The target is FAD synthase from Nitrososphaerota.

Target sequence: MLKSSKRVILSSIYVSQIDGTNPIERIKEKTAWSDDQINSEIDDLIKNQFVNEDKKSLTESGRSSLKVVLAGGVFDIIHPGHIYTLNAAKELGDVLVVVVATDNTTVKMKKRQPLHSQEQRQELVNSLSMVDLCLIGQEEKKSI

Starting minibinder sequence: QFLSPLEEVDFPGRTVIFVFAGKFSKEDLEEMFEEAKKALKKLLPDFTEEQLEEILEKFREALEAN

In silico complex, binder last:
């Protein structure tokens, strides 16, 4: 069974693989650990074959140890109900990813423009402590 | 009210749980499923389009059962 400290490292590497950020800096922000502590934990995870030797990607075993929760919504004006729902969602797994609906999809569903743009809604949701990653949805489009 | 039905999907070592924040009609959820598929492609880059559609269908079935 992995300890919570190792799960924070695994989830941080996972998210950094998706958004292209530096996993060490993400771990420092979440834990306030020293570089030595972080490197020691990562070395243990490499030894146990959860993290690849590049320290930037998970092995199949590392990825399989994580539960990913996907939460969707509009999140136009964040209110206590959103916070309760996102905290409950985070408790279900190790990584909480939130997808905010695009402006177009919001108009189709609500029959009016959102007060905040999809980028503003993404920025606000990303600022919430329980949210590990916030993505903007994407309508069906032809690929080139 | 703030939690939708949950569906765990188990493809070789992948557990994904879906939650929707808010009340949405069946028609609204269909619009959100297409956007969710794009997010799933980023979260599960190894999965084929067919596997992603299977995940969404299992979630859709769970919503209809409740």
């Amino acid at each position: 069974m992995l300890k919570s400290s190792k799960r924070v490292i695994l989830s941080s590497i996972y998210v950094s693989q998706i958004d292209g950020t530096n996993p060490i800096e993400r771990i420092k922000e979440k834990t306030a650990w020293s570089d030595d502590q972080i490197n020691s934990e990562i070395d243990d995870l490499i030894k146990n074959q959860f993290v690849n030797e590049d320290k930037k990607s998970l092995t199949e075993s590392g990825r399989s140890s994580l539960k990913v929760v996907l939460a969707g919504g509009v999140f136009d004006i964040i209110h206590p109900g959103h916070i309760y729902t996102l905290n409950a969602a985070k408790e279900l797994g190790d990584v909480l990813v939130v997808v905010v609906a695009t402006d177009n999809t919001t108009v189709k569903m609500k029959k009016r423009q959102p007060l905040h743009s999809q980028e503003q809604r993404q920025e606000l949701v990303n600022s919430l402590s329980m949210v590990d990653l916030c993505l903007i949805g994407q309508e069906e489009k032809k690929s080139i | 009210q703030f939690l939708s039905p949950l569906e765990e999907v188990d493809f070789p070592g992948r557990t994904v749980i879906f939650v929707f924040a808010g009340k949405f009609s069946k028609e609204d959820l269909e619009e959100m499923f297409e956007e969710a598929k794009k997010a799933l492609k980023k979260l599960l880059p190894d999965f084929t389009e067919e596997q992603l559609e299977e995940i969404l269908e299992k979630f859709r079935e769970a919503l209809e059962a409740n």

Every structure and every effect on binding described here comes from a model's predictions, not from measurement.

## Variant 1: position 36

The first swap is alanine 36 to phenylalanine, in the binder's first helix, where Ala36 has no steady contact with the target. The variant outperforms the starting design in silico. Phe36 lies against the target's Leu70, Ala71, Gly72 and Val99, so its ring probably covers a nonpolar patch that a methyl group cannot reach. This becomes the parent sequence, the best design so far and the base for further swaps.

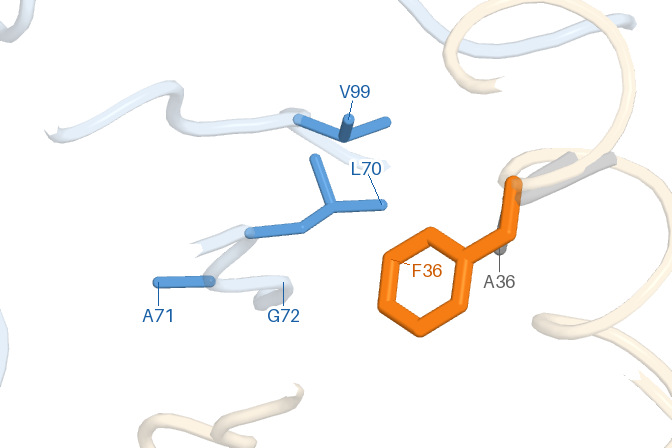
Alanine 36 to phenylalanine, with the old side chain gray, the new one orange, and target Leu70, Ala71, Gly72 and Val99 blue. These views use one predicted model apiece and draw its polar contacts as dashes; the text follows the consensus of the predictions, so the two can differ.

## Variant 2: position 13

Glycine 13 to tyrosine alters a binder loop whose backbone hydrogen-bonds to target Ser64. Predicted binding is sharply reduced. Tyr13 only grazes target Glu60 and Ser64, the hydrogen bond is gone, and neighboring binder Arg14 loses its salt bridge to Glu60. The loop may need a backbone shape that glycine adopts more easily.

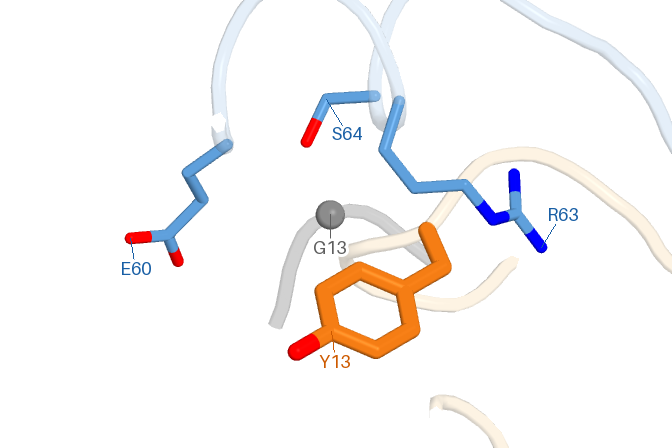
Glycine 13 to tyrosine, near target Glu60, Arg63 and Ser64.

## Variant 3: positions 19 and 34

Valine 19 to leucine comes with glutamate 34 to aspartate. Val19, in the binder's second strand, forms backbone hydrogen bonds with target Leu70 and Gly72 and touches Ala71 and Ala89. Helical Glu34 just brushes target Gln138. The pair is predicted to be neutral and is not kept. Both new residues reproduce the old contacts, as might be expected of conservative swaps.

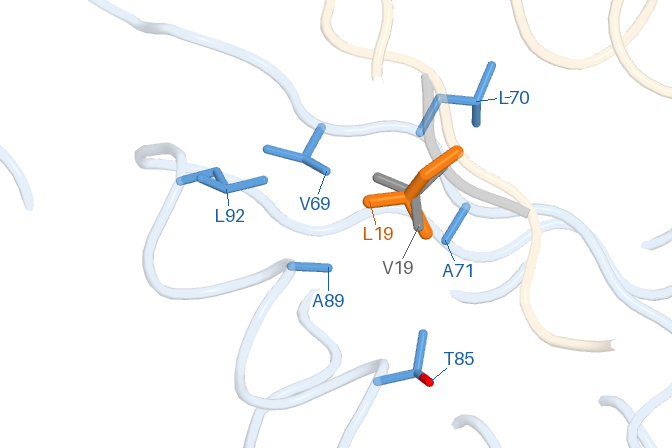
Valine 19 to leucine, among target residues including Leu70, Ala71 and Ala89.

## Variant 4: positions 14 and 35

This variant combines arginine 14 to histidine with glutamate 35 to alanine. Arg14 forms a salt bridge with target Glu60 and rests against Arg63. Glu35 hydrogen-bonds to target Thr102 and Thr105 and touches Ala101, Gly137 and Gln138. The result is a poorer predicted binder. His14 retains only Arg63, and Ala35 only Gly137. Losing either the salt bridge or the hydrogen bonds could be responsible.

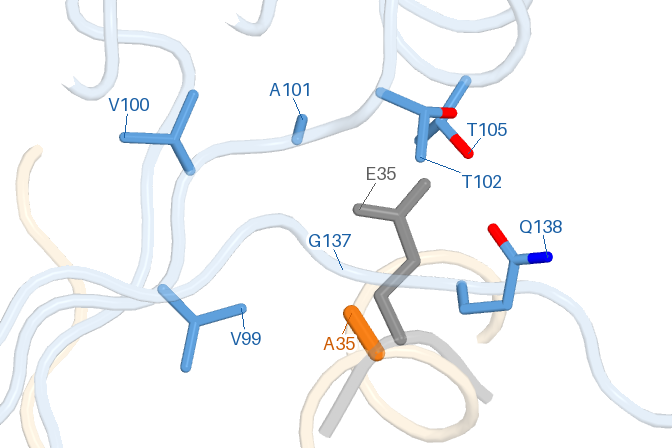
Glutamate 35 to alanine, near target Thr102, Thr105, Gly137 and Gln138.

## Variant 5: position 39

Alanine 39 to phenylalanine changes a helix residue in light contact with target Leu70, Val99 and Leu135. The swap is predicted to be strongly deleterious. The model cannot place the binder with confidence, so there are no reliable new contacts to read. Plausibly the helix sits too close to the target here to admit a ring.

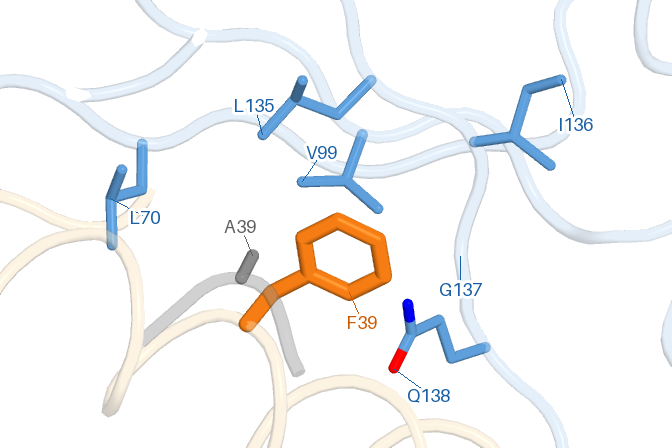
Alanine 39 to phenylalanine, near target Leu70, Val99 and Leu135.

## Variant 6: position 36

Phenylalanine 36 to glutamate replaces the ring lying on target Leu70, Ala71, Gly72 and Val99. This variant underperforms badly in silico. Of those partners, Glu36 keeps only Val99. Besides covering less surface, it probably pays to shed water from its charge in nonpolar surroundings.

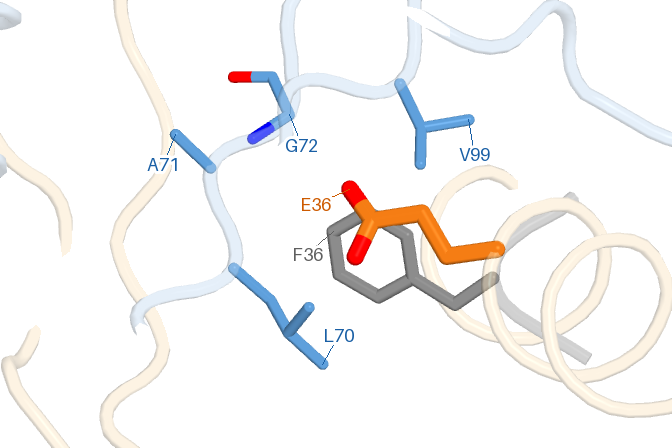
Phenylalanine 36 to glutamate, beside target Leu70, Ala71, Gly72 and Val99.

## Variant 7: position 15

Threonine 15 to leucine falls in the binder's second strand, where Thr15 touches target Lys67 and pairs its backbone with Val68. The swap is predicted to diminish binding. Leu15 keeps both interactions, so local contacts do not explain the result, though binder Glu35 and Lys42 lose touch with target Ala101 and Leu135, respectively. Threonine branches next to the backbone, which favors strands, and that may matter here.

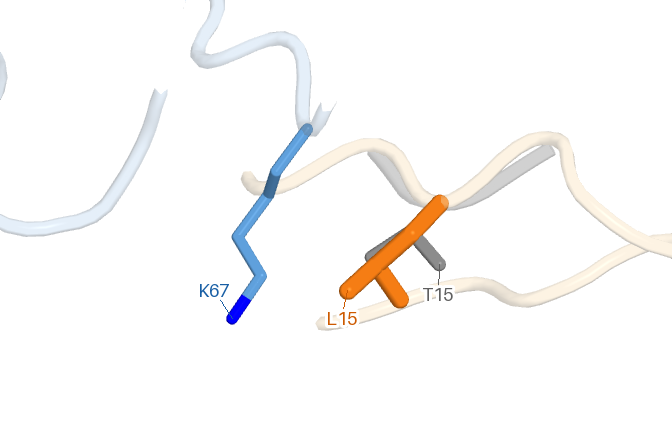
Threonine 15 to leucine, beside target Lys67.

## Variant 8: positions 36 and 40

Here phenylalanine 36 to leucine accompanies leucine 40 to glycine. Both old residues meet target Leu70, and Phe36 also covers Ala71, Gly72 and Val99. Predicted binding is greatly reduced. Leu36 reaches Leu70 and Val99 but misses the other two, and Gly40 has no steady contact. Thinner nonpolar packing is a likely cause, and glycine may also loosen the helix, but the swaps cannot be judged separately.

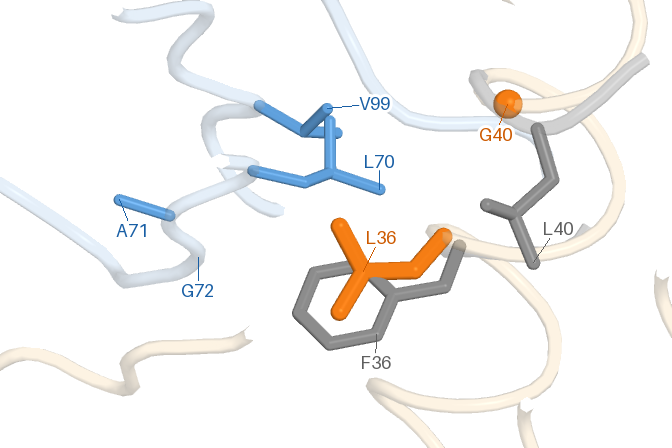
Phenylalanine 36 to leucine and leucine 40 to glycine, near target Leu70, Ala71, Gly72 and Val99.

## Variant 9: positions 34 and 49

The swaps are glutamate 34 to glutamine and glutamate 49 to aspartate. Glu34 skims target Gln138, while Glu49, in the binder's second helix, has no steady partner on the target. Predicted binding is essentially unchanged, and the parent sequence stays. The replacements are just as uninvolved, suggesting that these positions tolerate small polar changes.

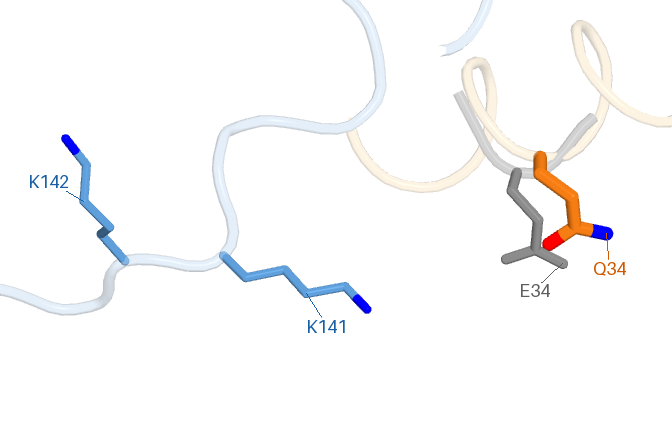
Glutamate 34 to glutamine, with target Lys141 and Lys142.

## Variant 10: positions 14 and 17

Arginine 14 to alanine is paired with isoleucine 17 to glutamate. Arg14 makes the salt bridge to target Glu60. Ile17 touches target Lys67, Val69 and Leu92 and pairs its backbone with Val68 and Leu70. This is a much poorer predicted binder. Ala14 loses the salt bridge. Glu17 keeps the backbone bonds and gains a salt bridge to Lys67, but gives up Val69 and Leu92. The new ion pair evidently cannot offset the combined losses.

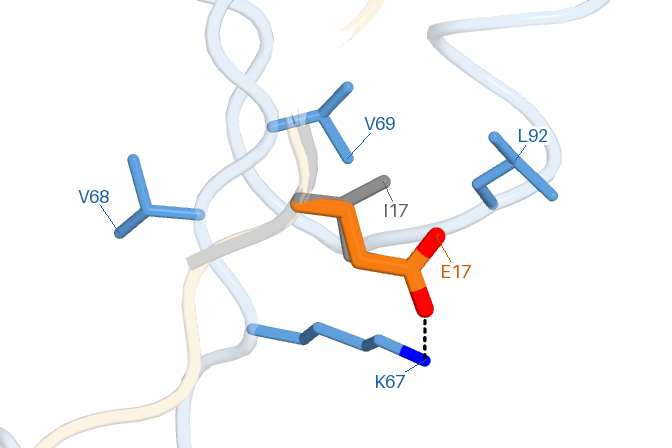
Isoleucine 17 to glutamate, near target Lys67, Val68, Val69 and Leu92.

## Variant 11: position 12

Proline 12 to tyrosine changes a binder loop residue with no steady target contact. The swap is predicted to be neutral and is not carried forward. Tyr12 finds no partner either. The same aromatic residue thus fares very differently at positions 12 and 13, probably because only the latter engages the target.

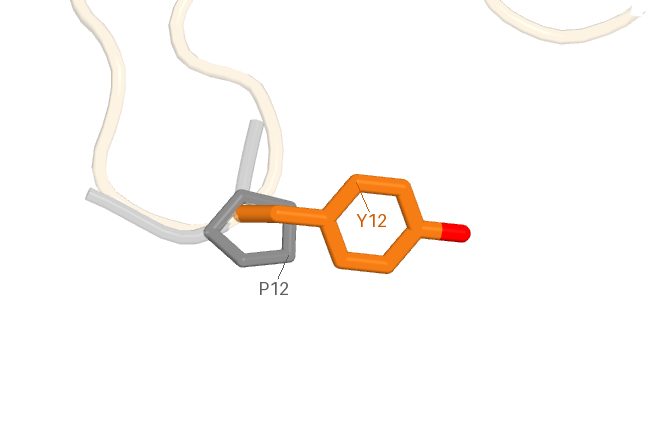
Proline 12 to tyrosine, with no target residue close enough to draw.

## Variant 12: positions 35 and 39

Glutamate 35 to aspartate comes with alanine 39 to glycine. Glu35 sits among target Ala101, Thr102, Thr105, Gly137 and Gln138, and Ala39 lightly touches target Leu70, Val99 and Leu135. The variant underperforms in silico. Asp35 still hydrogen-bonds to Thr105 and the backbone of Thr102, and adds the backbone of Gln138, but packs less widely. Gly39 only grazes Leu135. Either shortening could loosen the fit, and glycine could also weaken the helix.

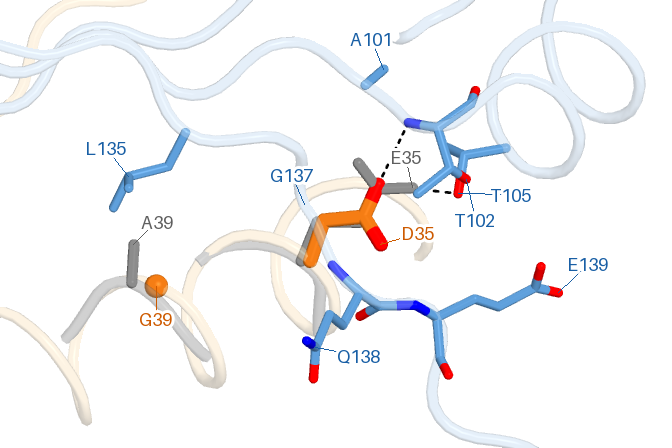
Glutamate 35 to aspartate and alanine 39 to glycine, near target Thr102, Thr105, Leu135 and Gln138.

## Variant 13: position 16

Valine 16 to aspartate alters a strand residue that makes only glancing contact with target Val68 and Leu70. The swap is predicted to diminish binding severely, and the model finds no trustworthy arrangement of the complex. Aspartate suits strands poorly and would put a charge beside nonpolar residues, so it may disrupt the binder's fold or its pairing with the target.

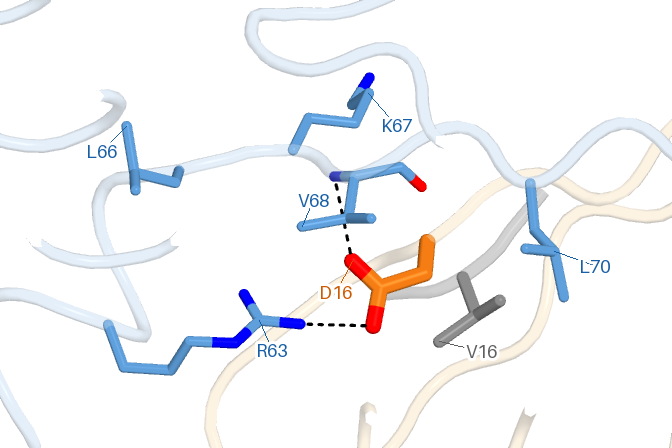
Valine 16 to aspartate, near target Leu66, Lys67, Val68 and Leu70.

## Variant 14: positions 37 and 41

Lysine 37 to arginine and lysine 41 to glutamate change two residues of the first helix that lack steady target contacts. The variant performs on a par with the parent sequence in silico and is set aside. Neither replacement engages the target, which probably explains why even a charge reversal is tolerated.

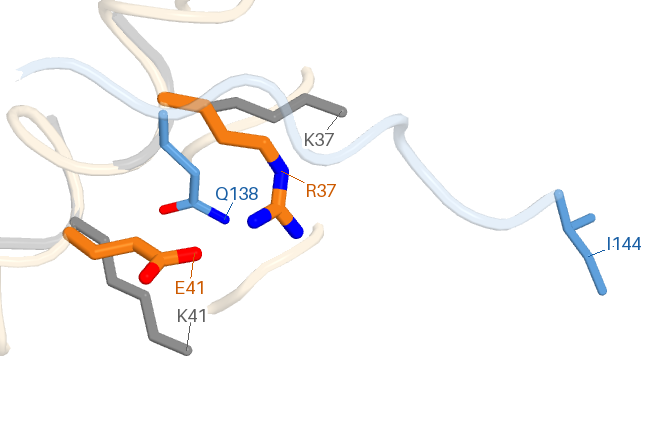
Lysine 37 to arginine and lysine 41 to glutamate, with target Gln138 and Ile144.

## Variant 15: position 1

Glutamine 1 to isoleucine changes the binder's first residue, which brushes target Thr85. Predicted binding is about the same, so the parent sequence stands. Ile1 skims target His79, Gly81, His82 and Thr85 without settling against them. A chain end may be too mobile to profit from a nonpolar side chain.

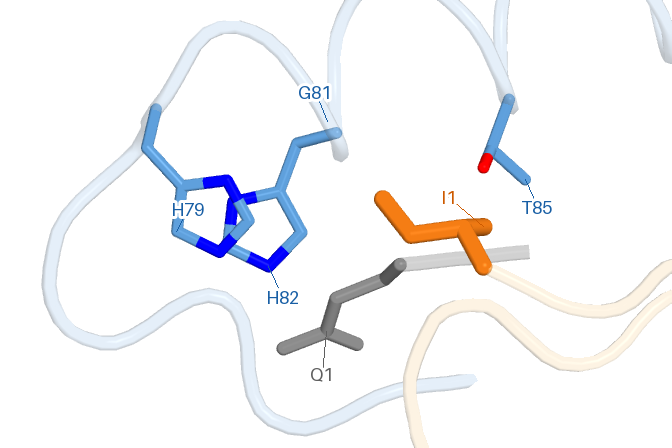
Glutamine 1 to isoleucine, near target His79, Gly81, His82 and Thr85.

## Variant 16: positions 28 and 36

This variant joins aspartate 28 to tryptophan with phenylalanine 36 to tyrosine. Asp28, in the first helix, touches target Met109, and Phe36 covers target Leu70, Ala71, Gly72 and Val99. Together the swaps are predicted to be deleterious. Trp28 adds target Val74, Ala101 and Thr105, but binder Phe24 and Met32 lose Met109. Tyr36 hydrogen-bonds to the backbone of Gly72 and loses Ala71. Either larger side chain may disturb the existing fit, despite the new contacts.

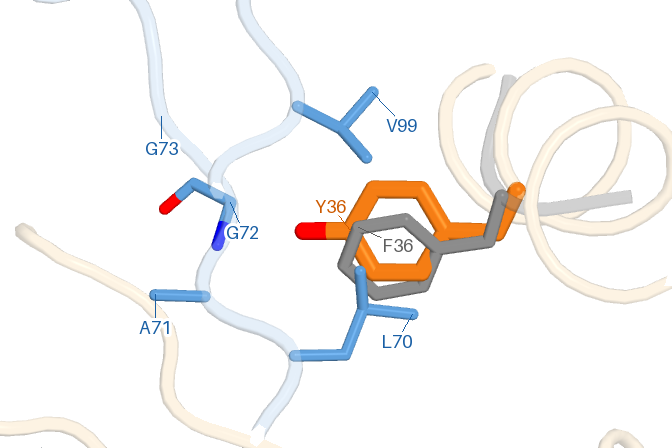
Phenylalanine 36 to tyrosine, near target Leu70, Ala71, Gly72 and Val99.

## Variant 17: positions 21 and 35

Alanine 21 to isoleucine is combined with glutamate 35 to histidine. Ala21, in the second strand, pairs its backbone with target Gly72 and touches Phe75. Glu35 hydrogen-bonds to target Thr102 and Thr105 and lies against Ala101, Gly137 and Gln138. The variant is a better predicted binder and becomes the parent sequence.

Ile21 keeps the old contacts and adds target Ala71, Thr85 and Leu86, apparently filling spare room. His35 still bonds to Thr105 and the backbone of Thr102, adds bonds to the backbone of Gln138, and reaches Val99 and Glu139. It also removes a negative charge near the target's acidic Glu139 and Glu140. Either swap, or both, could supply the gain.

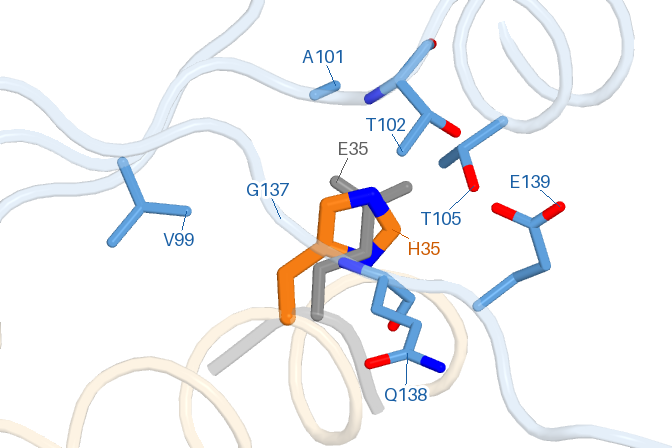
Glutamate 35 to histidine, among target Thr102, Thr105, Gly137, Gln138 and Glu139.

## Variant 18: positions 16 and 34

Valine 16 to isoleucine comes with glutamate 34 to lysine. Val16 grazes target Val68 and Leu70, while Glu34 now lies against target Glu139 and Glu140, close to the latter's like charge. The pair is predicted to be neutral and is not kept. Ile16 makes the same light contacts, and Lys34 only brushes target Gln138 and Glu140, forming no salt bridge. Binder His35 also loses its bonds to the Gln138 backbone, which may cancel any relief from repulsion.

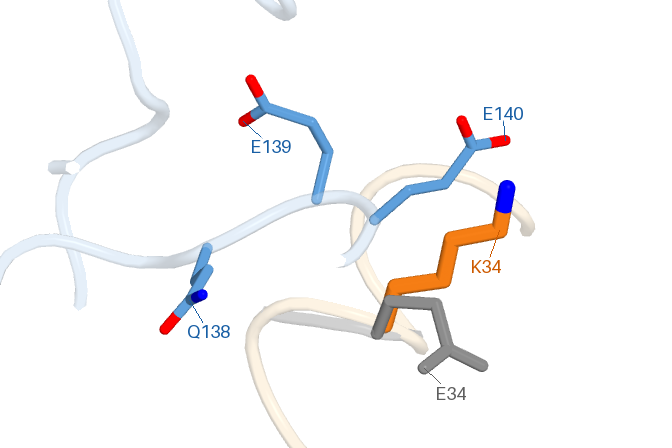
Glutamate 34 to lysine, near target Gln138, Glu139 and Glu140.

## Variant 19: positions 16 and 19

The swaps are valine 16 to isoleucine and valine 19 to leucine. Val16 lightly touches target Val68 and Leu70. Val19 pairs its backbone with target Leu70 and Gly72 and, in this parent sequence, touches Ala71 but not Ala89. Predicted binding is improved, and both swaps are kept. Ile16 remains in light contact, while Leu19 reaches Ala89. Slightly fuller nonpolar packing may help, but each swap appeared earlier in a neutral pair, so neither can take sole credit.

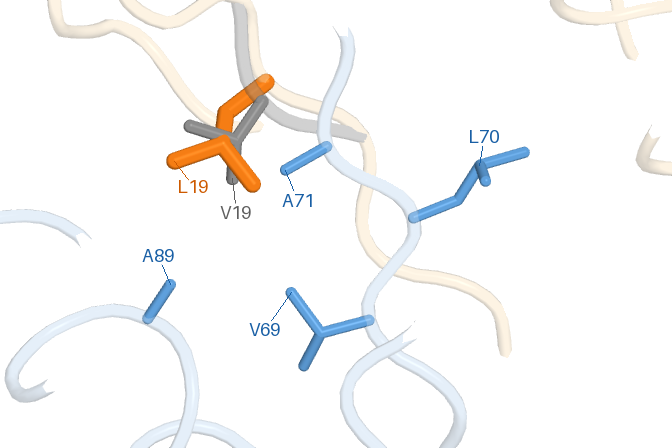
Valine 19 to leucine, near target Val69, Leu70, Ala71 and Ala89.

## The resulting design

Variant 19 is the best design overall. It carries Ile16, Leu19, Ile21, His35 and Phe36, has a confidently modelled interface, and far outperforms the starting design in silico.

Final sequence: QFLSPLEEVDFPGRTIIFLFIGKFSKEDLEEMFEHFKKALKKLLPDFTEEQLEEILEKFREALEAN

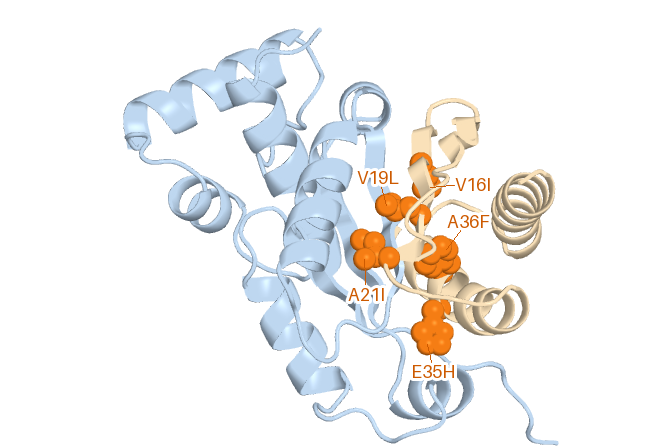
The whole final complex, with the target pale blue, the binder pale orange, and side chains that differ from the start as orange spheres.

## What this target wants from a binder

The predictions favor a binder strand whose positions 15, 17, 19 and 21 pair through the backbone with target Val68, Leu70 and Gly72. Threonine is preferred over leucine at 15. Nonpolar side chains suit 16, 17, 19 and 21, with the last three reaching target Val69, Ala71, Phe75, Leu86, Ala89 and Leu92. Just before this stretch, the predictions favor binder Gly13 near target Ser64 and binder Arg14 opposite target Glu60, although the arginine is never changed alone.

On the binder's first helix, phenylalanine at 36 is the best-supported choice, covering target Leu70 through Gly72. Small Ala39 and nonpolar Leu40 also meet the target's Leu70. Position 35 appears to need a polar side chain large enough to span target Thr102, Thr105 and Gln138, as histidine does in the best design.

The predictions argue against negative charge at binder positions 16 and 36, and probably 17, against aromatic rings at 13 and 39, and more tentatively against glycine at 39 or 40. The swaps tried at peripheral positions 1, 12, 34, 37, 41 and 49 appear only in variants with unchanged predicted binding.